Antibody Fv variants against a DUF503 domain-containing protein

The starting design is an antibody Fv with no reliably defined position on its target, a DUF503 domain-containing protein from Gammaproteobacteria. All structures and binding outcomes here come from computational prediction, and none is measured.

Target sequence: MSDHTFCMTLLIIELLIPHAQSLKDKRSGLRGLKDRIRSRFNASVAEVGYQDKWQRSVLAVSLVSSDKRQLESNVARIRRLCAEATDLEIVSIAQEWL

Starting design: VH: QVQLVQSGAEVKKPGASVKVSCKGSGYTFISHIMHWVRQAPGQRLEWIGEISPRNGYTRYNQKFKGRVTLTVDISASTAYMELSSLRSEDTAVYYCARLDSEIDSLDIWGQGTLVTVSS VL: DVVMTQSPLSLPVTPGEPASISCRSSQSLVDGGGNNLLNWYLQKPGQSPQLLIYGASNRASGVPDRFSGSGSGTDFTLKISRVEAEDVGVYYCMQAFQVPDTFGQGTKVEIK

Predicted structure:
Amino acid sequence: MSDHTFCMTLLIIELLIPHAQSLKDKRSGLRGLKDRIRSRFNASVAEVGYQDKWQRSVLAVSLVSSDKRQLESNVARIRRLCAEATDLEIVSIAQEWL
Amino acid sequence: QVQLVQSGAEVKKPGASVKVSCKGSGYTFISHIMHWVRQAPGQRLEWIGEISPRNGYTRYNQKFKGRVTLTVDISASTAYMELSSLRSEDTAVYYCARLDSEIDSLDIWGQGTLVTVSS
Amino acid sequence: DVVMTQSPLSLPVTPGEPASISCRSSQSLVDGGGNNLLNWYLQKPGQSPQLLIYGASNRASGVPDRFSGSGSGTDFTLKISRVEAEDVGVYYCMQAFQVPDTFGQGTKVEIK
């Protein structure tokens, strides 16, 4: 009701999978990252761009909480996780508050 | 032999700036976020911020917003922390520390750099 | 900011005896996967901190098995089953759950 406060944020992650030689390779390269984000942060993750390209992808990640500071921390942790990916190159991570 | 080696101690006057370096070796520098943490005499450890060497992304503790700048030189495998407008309460040992994001922990620390700010 | 509170702040021990250090956080440190984002560090005299325990209960590489961590949510414990002379120093808990990362006050362990 009026006592329920929600904050939502969306991350748009553009990335490269430089060694992918098929869509199967691409899916394999993305699965680990997507699964860690989903389970670690209880987030929704979907591929939303370049679905037909082997070496590019855009992931959308959505997060909801009643605590804005928690969302900011989750975003920071997702950025840390992405920075250490060895089989992926992160082109950009854009964040929008909803 | 994973190692972080920091620059030497500094003595500064109030209002000056200091730039501390942290050279990483024995690992793939670009693959790990570098954190900076300080410890004032008799005080607890205090997180300053972090930088990703891969893309230059930074995040700072709000306490230091506007006074701290983190940078990297990938070709030299070196991270830098610059703190401006120094005050006496900035007297502390400054550490760089490497993140292992799989365990969310700072697994390797530099030896520390004492920065003394005195009039 | 998440406030981390350690007790005791000073812990004199006799060699060979156990030691126990408590750490409490002002909010839960459990992430979406059920992991407790609580780390323990030891700062020996004249040295930089070194990682002992991550995820509340996992020993870091090279850490002797006399060190163990436990706890969940907001209450955490570090135990040393048999304190050795080389274990002296200041022990810090740290939360890695919410930015800014924050540390406890430290517990100084020293030989009686």

Binder residues carry H: for the heavy chain or L: for the light chain, and target residues have no prefix. Numbering runs sequentially along each chain, without an antibody scheme. Each step is made on, and compared with, the best design so far, called the parent.

Step 1 combines H:Ser31Asp in CDR-H1 with L:Ala96Asp in CDR-L3, and predicted binding is reduced. Both swaps add negative charge, but neither design has a dependable pose, so contacts cannot explain the result.

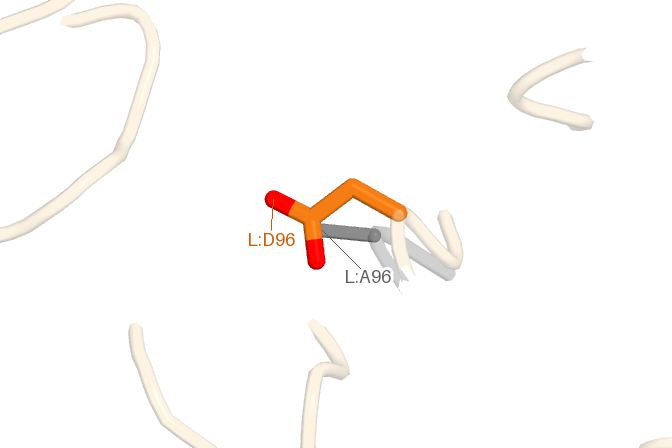
L:Ala96Asp, with the old binder laid onto the new pose, shows the old side chain in gray and the new in orange, with no target residue (blue in these close-ups) near enough to draw. These views use one predicted model apiece and draw its polar contacts as dashes; the text counts only contacts that most of the models share.

Step 2 makes H:Ile30Thr in CDR-H1, and the modelled interface improves. The Fv now takes a defined position, with the smaller, more polar threonine just grazing Ala83. So light a contact hardly explains the gain. This variant becomes the parent.

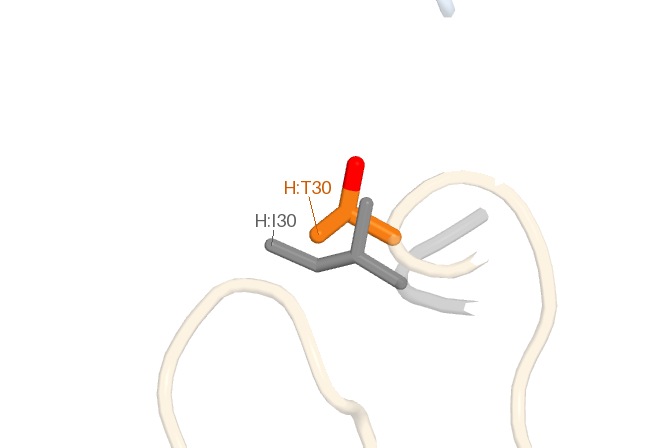
H:Ile30Thr, with no target residue close enough to draw.

Step 3, L:Gly33Asn in CDR-L1, is computed to be unfavorable. The glycine makes a backbone-to-backbone hydrogen bond with Arg40, and with asparagine the pose becomes uncertain. Glycine's flexibility may help the loop fit here.

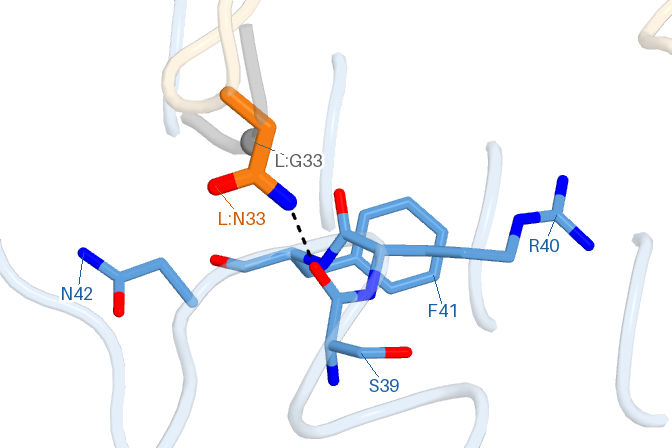
L:Gly33Asn beside Ser39, Arg40, Phe41 and Asn42.

Step 4 pairs H:His32Phe in CDR-H1 with H:Arg54Ala in CDR-H2, and the predicted effect is strongly negative. In the parent, the histidine rests against Glu84 and the arginine hydrogen-bonds to the backbone of Ala85 and Leu88. The variant has no settled pose. Alanine cannot make those bonds and phenylalanine lacks histidine's polarity, so either swap could be responsible.

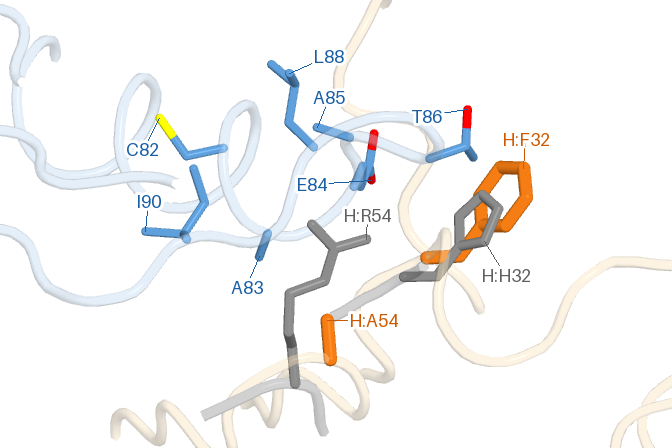
H:Arg54Ala and H:His32Phe near Ala83, Glu84, Ala85 and Leu88.

Step 5 makes L:Val30Leu in CDR-L1, and predicted binding is sharply reduced. The valine has no consistent target contact, yet with leucine the Fv cannot be placed reliably. The contacts offer no reason.

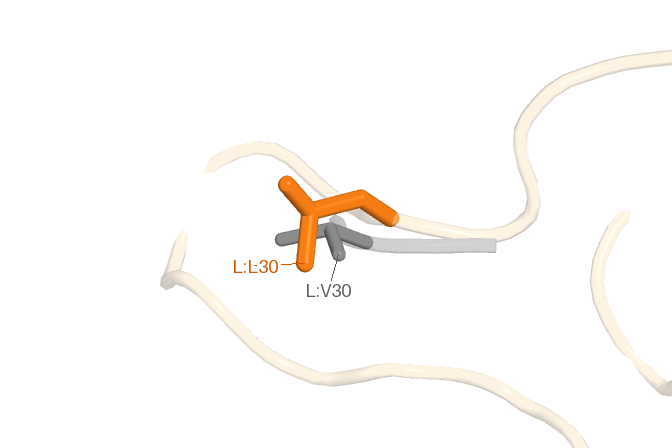
L:Val30Leu, with no target residue within drawing distance.

Step 6 combines H:Ser101Leu and H:Ile103Thr in CDR-H3, and the modelled interface deteriorates badly. The parent's serine lies against Arg80 and Glu84, hydrogen-bonds to Glu84, and makes backbone hydrogen bonds with Arg40 and Glu84. The isoleucine has no lasting contact. Losing the small hydroxyl side chain may be why the pose dissolves, though the swaps are not separated.

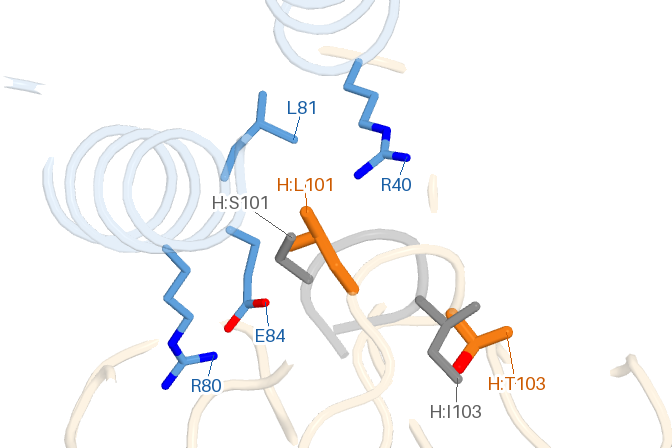
H:Ser101Leu and H:Ile103Thr with Arg40, Arg80, Leu81 and Glu84.

Step 7 joins H:Ile33Val in CDR-H1 to L:Gly32Ile in CDR-L1, and the predicted effect is negative. Beforehand, H:Ile33 presses against Arg80 and Ala83, while L:Gly32 skims Arg40, Phe41 and Asn42. Afterward the placement is uncertain. Trimmed packing at one site or added bulk at the other could account for it.

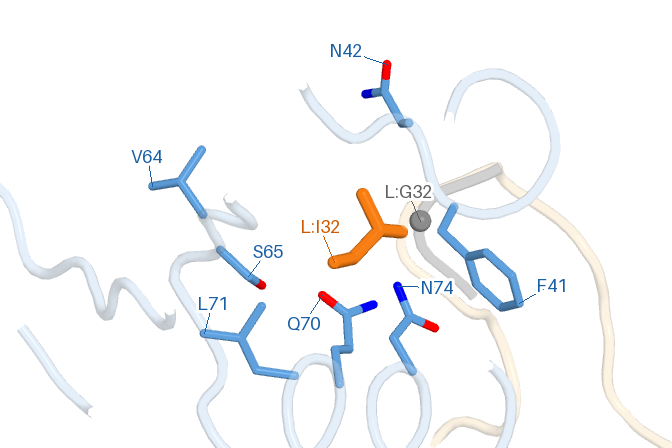
L:Gly32Ile among Phe41, Asn42, Gln70 and Asn74.

Step 8 makes H:Asn55Leu in CDR-H2, and predicted binding is greatly improved. The asparagine has no stable contact, whereas leucine nestles against Ala83 and Ile90. Covering this nonpolar patch probably supplies the gain. Elsewhere, H:Tyr57 gains a hydrogen bond to the Arg80 backbone, and H:Ser101 loses its packing against Arg80. The new parent carries H:Thr30 and H:Leu55.

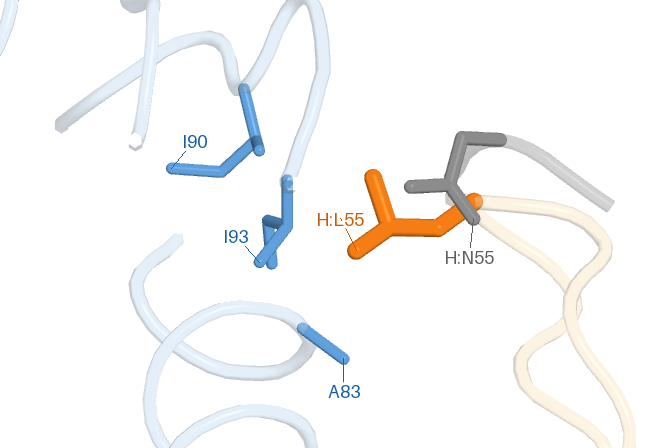
H:Asn55Leu with Ala83, Ile90 and Ile93.

Step 9 applies L:Gly33Asn to this parent, and the swap is computed to be unfavorable. Glycine's backbone hydrogen-bonds to the backbone of Ser39 and Arg40, and asparagine bonds to the same partners through its side chain. H:Asp104 gains a salt bridge with Arg40, and L:Gln27 engages Arg69. However, the hydrogen bonds from H:Tyr57 to Arg80 and L:Gly32 to Arg40 disappear, as does L:Gln98 packing against Ser73. The rearrangement seems to cost more than it returns.

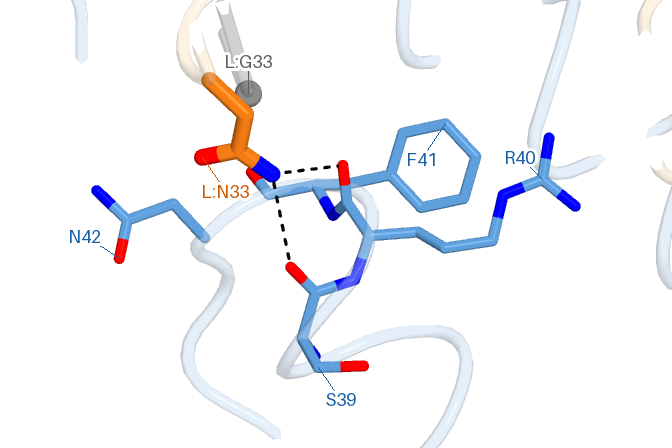
L:Gly33Asn by Ser39, Arg40, Phe41 and Asn42, with the old binder laid onto the new pose.

Step 10 pairs L:Val30Leu with L:Gly32Asp in CDR-L1, and the predicted effect is positive. L:Leu30 makes a backbone hydrogen bond with Gln70 that valine lacks. In place of glycine's backbone bond to Arg40, L:Asp32 lies against Asn42 and Gln70, makes a backbone hydrogen bond with Gln70 and hydrogen-bonds to Asn74. These amide side chains plausibly suit a small polar acceptor.

Elsewhere, H:Asp104 gains a salt bridge with Arg40, H:Ser101 packs against Arg80 again, and H:Arg59 nears the like-charged Arg80. H:Glu50 loses its packing against Arg80, and H:Tyr57 loses its Arg79 packing and Arg80 bond. Step 5 hints that the aspartate is the helpful swap, but that parent differs and the aspartate is not tested alone. Both swaps pass into the new parent.

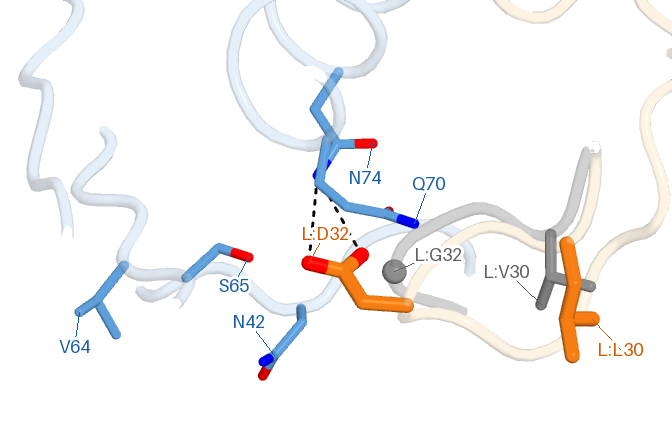
L:Gly32Asp and L:Val30Leu near Asn42, Gln70 and Asn74, with the old binder laid onto the new pose.

Step 11, H:Ser101Lys, is computed to be highly unfavorable. Serine's contacts with Arg40, Arg80 and Glu84 give way to an unresolved pose. Lysine could in principle pair with Glu84, but it is probably too long for the site, and it brings positive charge near two arginines.

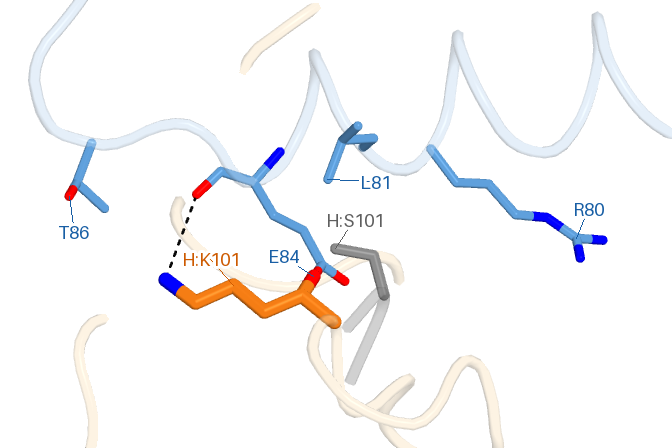
H:Ser101Lys with Arg80, Leu81, Glu84 and Thr86.

Step 12 combines H:Leu99Phe in CDR-H3 with L:Leu37Arg in CDR-L1, and the modelled interface deteriorates. Phenylalanine keeps leucine's packing against Arg80 and Glu84. L:Arg37 likewise stays against Arg77, but now sets like charges together. H:Ser101 shifts its packing from Arg80 to Leu81, and the salt bridges from H:Glu102 to Arg36 and H:Asp104 to Arg40 are lost. Repulsion, bulk or both may be responsible.

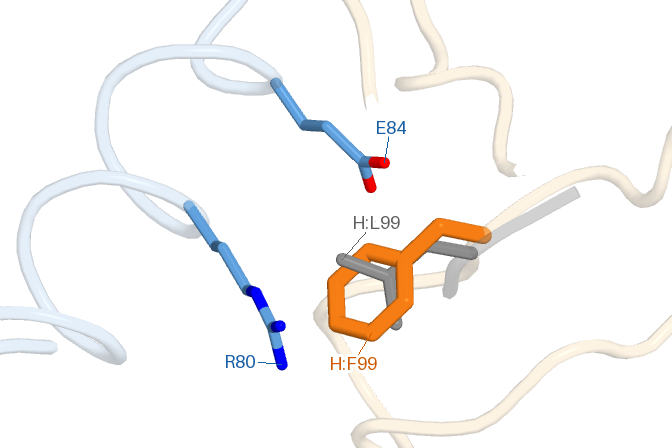
H:Leu99Phe beside Arg80 and Glu84.

Step 13 pairs H:Tyr57Leu in CDR-H2 with H:Ser101His, and predicted binding is greatly reduced. The tyrosine only brushes Arg79, Arg80 and Ala83, while the serine is closely bonded to Glu84. The variant finds no dependable position. This fits a need for a small residue at H:101, although H:Tyr57Leu may contribute.

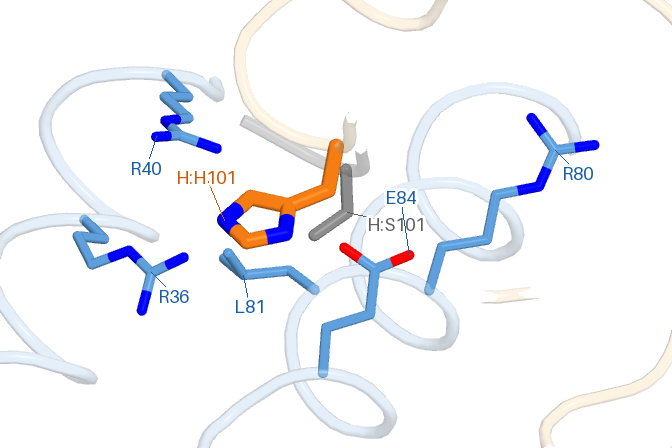
H:Ser101His among Arg36, Arg40, Arg80, Leu81 and Glu84.

Step 14 makes H:His32Tyr, and the predicted effect is strongly negative. Both rings rest against Glu84, and H:Tyr57 gains packing against Arg79, so the contacts do not explain the drop. Together with step 4, it suggests that a larger ring is poorly tolerated here.

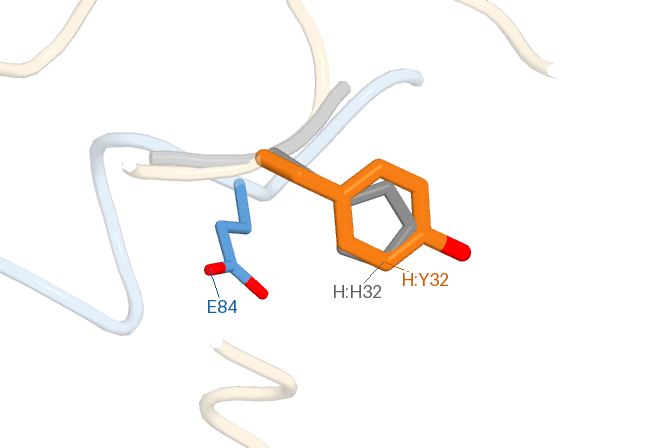
H:His32Tyr next to Glu84.

Step 15 makes H:Ser52Arg in CDR-H2, and the modelled interface deteriorates severely. The serine just reaches Ala83, and with arginine the pose is undefined. A long cationic side chain may fit poorly so near Arg79 and Arg80.

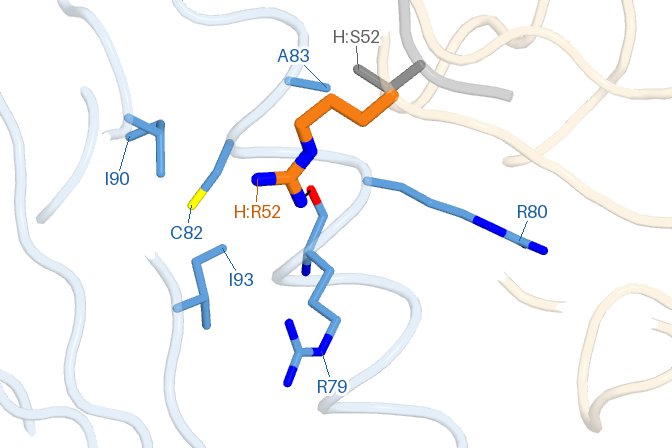
H:Ser52Arg with Arg79, Arg80, Ala83 and Ile90.

Step 16, H:Leu99Glu, is computed to be unfavorable. Leucine's packing against Arg80 and Glu84 is replaced by a carboxylate close to Glu84, and L:Asp101 loses its salt bridge with Arg80. Even on this arginine-rich surface, an acid appears costly when it displaces packing and faces another acid.

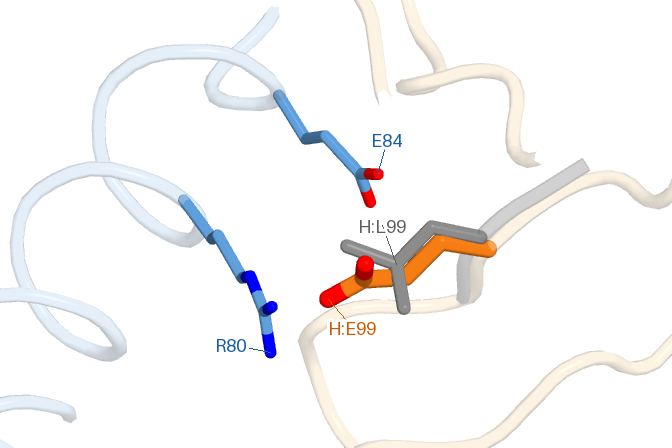
H:Leu99Glu beside Arg80 and Glu84.

Step 17 makes H:Tyr57Phe, and predicted binding is essentially unchanged. Without its hydroxyl, the ring goes from glancing contact to packing against Arg79 and Ala83, while the salt bridge from L:Asp101 to Arg80 is lost. The two effects may cancel. The parent keeps tyrosine.

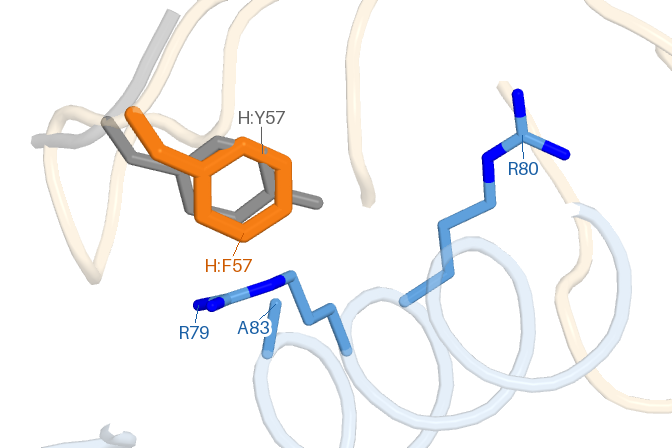
H:Tyr57Phe with Arg79, Arg80 and Ala83.

Step 18 combines L:Asp32Ala with L:Gly33Glu, and predicted binding is reduced. Alanine retains the backbone bond with Gln70 but gives up the Asn74 hydrogen bond and the packing against Asn42 and Gln70. The glutamate lies against Phe41 and Asn42, whereas glycine only grazes Arg40. L:Ser28 gains a backbone hydrogen bond with Arg69, but L:Asn35 loses its bond to the Arg40 backbone and H:Arg59 its packing against Ala76. Either swap could explain the decline.

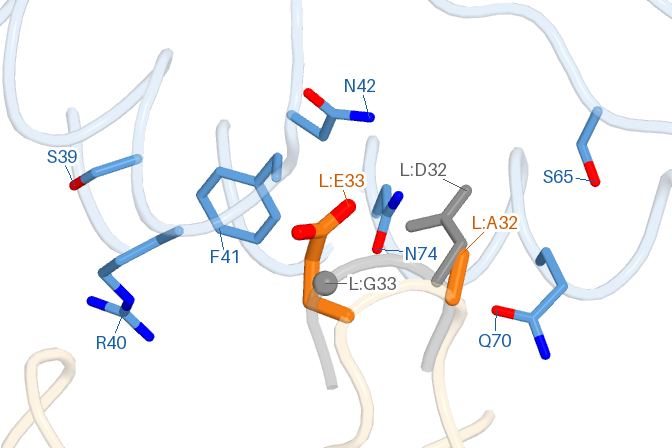
L:Asp32Ala and L:Gly33Glu among Arg40, Phe41, Asn42, Gln70 and Asn74.

The best design is the step 10 variant, carrying H:Ile30Thr, H:Asn55Leu, L:Val30Leu and L:Gly32Asp. Its predicted binding is far better than that of the start, and its interface is modelled with moderate confidence.

Final design: VH: QVQLVQSGAEVKKPGASVKVSCKGSGYTFTSHIMHWVRQAPGQRLEWIGEISPRLGYTRYNQKFKGRVTLTVDISASTAYMELSSLRSEDTAVYYCARLDSEIDSLDIWGQGTLVTVSS VL: DVVMTQSPLSLPVTPGEPASISCRSSQSLLDDGGNNLLNWYLQKPGQSPQLLIYGASNRASGVPDRFSGSGSGTDFTLKISRVEAEDVGVYYCMQAFQVPDTFGQGTKVEIK

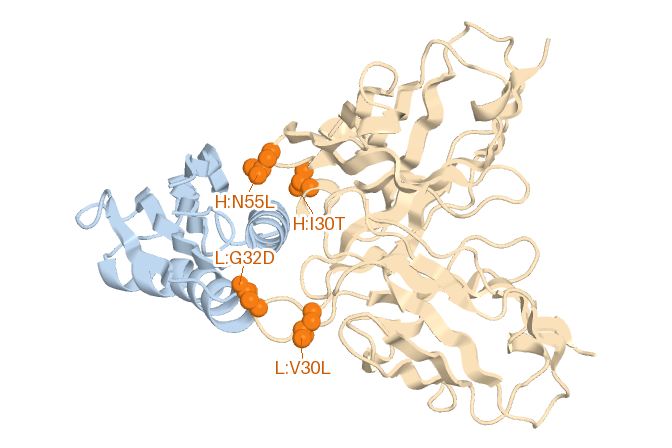
The whole final complex, with the target pale blue, the binder pale orange and side chains that differ from the start as orange spheres.

On this largely helical, arginine-rich site, the predictions favor a binder with precisely placed acids. H:Glu102 pairs with Arg36 and Arg40, H:Asp104 with Arg40 and Arg77, L:Asp31 with Arg77, and both H:Glu50 and L:Asp101 with Arg80. They also favor aliphatic packing, most clearly H:Leu55 on Ala83 and Ile90, alongside H:Ile33 and H:Leu99 against Arg80 and L:Leu37 against Arg77.

Around Glu84, the preferred design keeps a small hydrogen-bonding serine at H:101 and histidine at H:32, with H:Arg54 bonding to the nearby target backbone. Threonine is preferred to isoleucine at H:30, and tyrosine and phenylalanine serve about equally at H:57. In the light chain, L:Leu30 and L:Asp32 are favored as a pair facing Gln70 and Asn74, with glycine kept at L:33 and L:Phe97 covering Arg69, Gln70 and Ser73. The predictions disfavor bulky residues at H:101, a larger ring at H:32, arginine at H:52, and new like charges facing Glu84 or, less certainly, Arg77.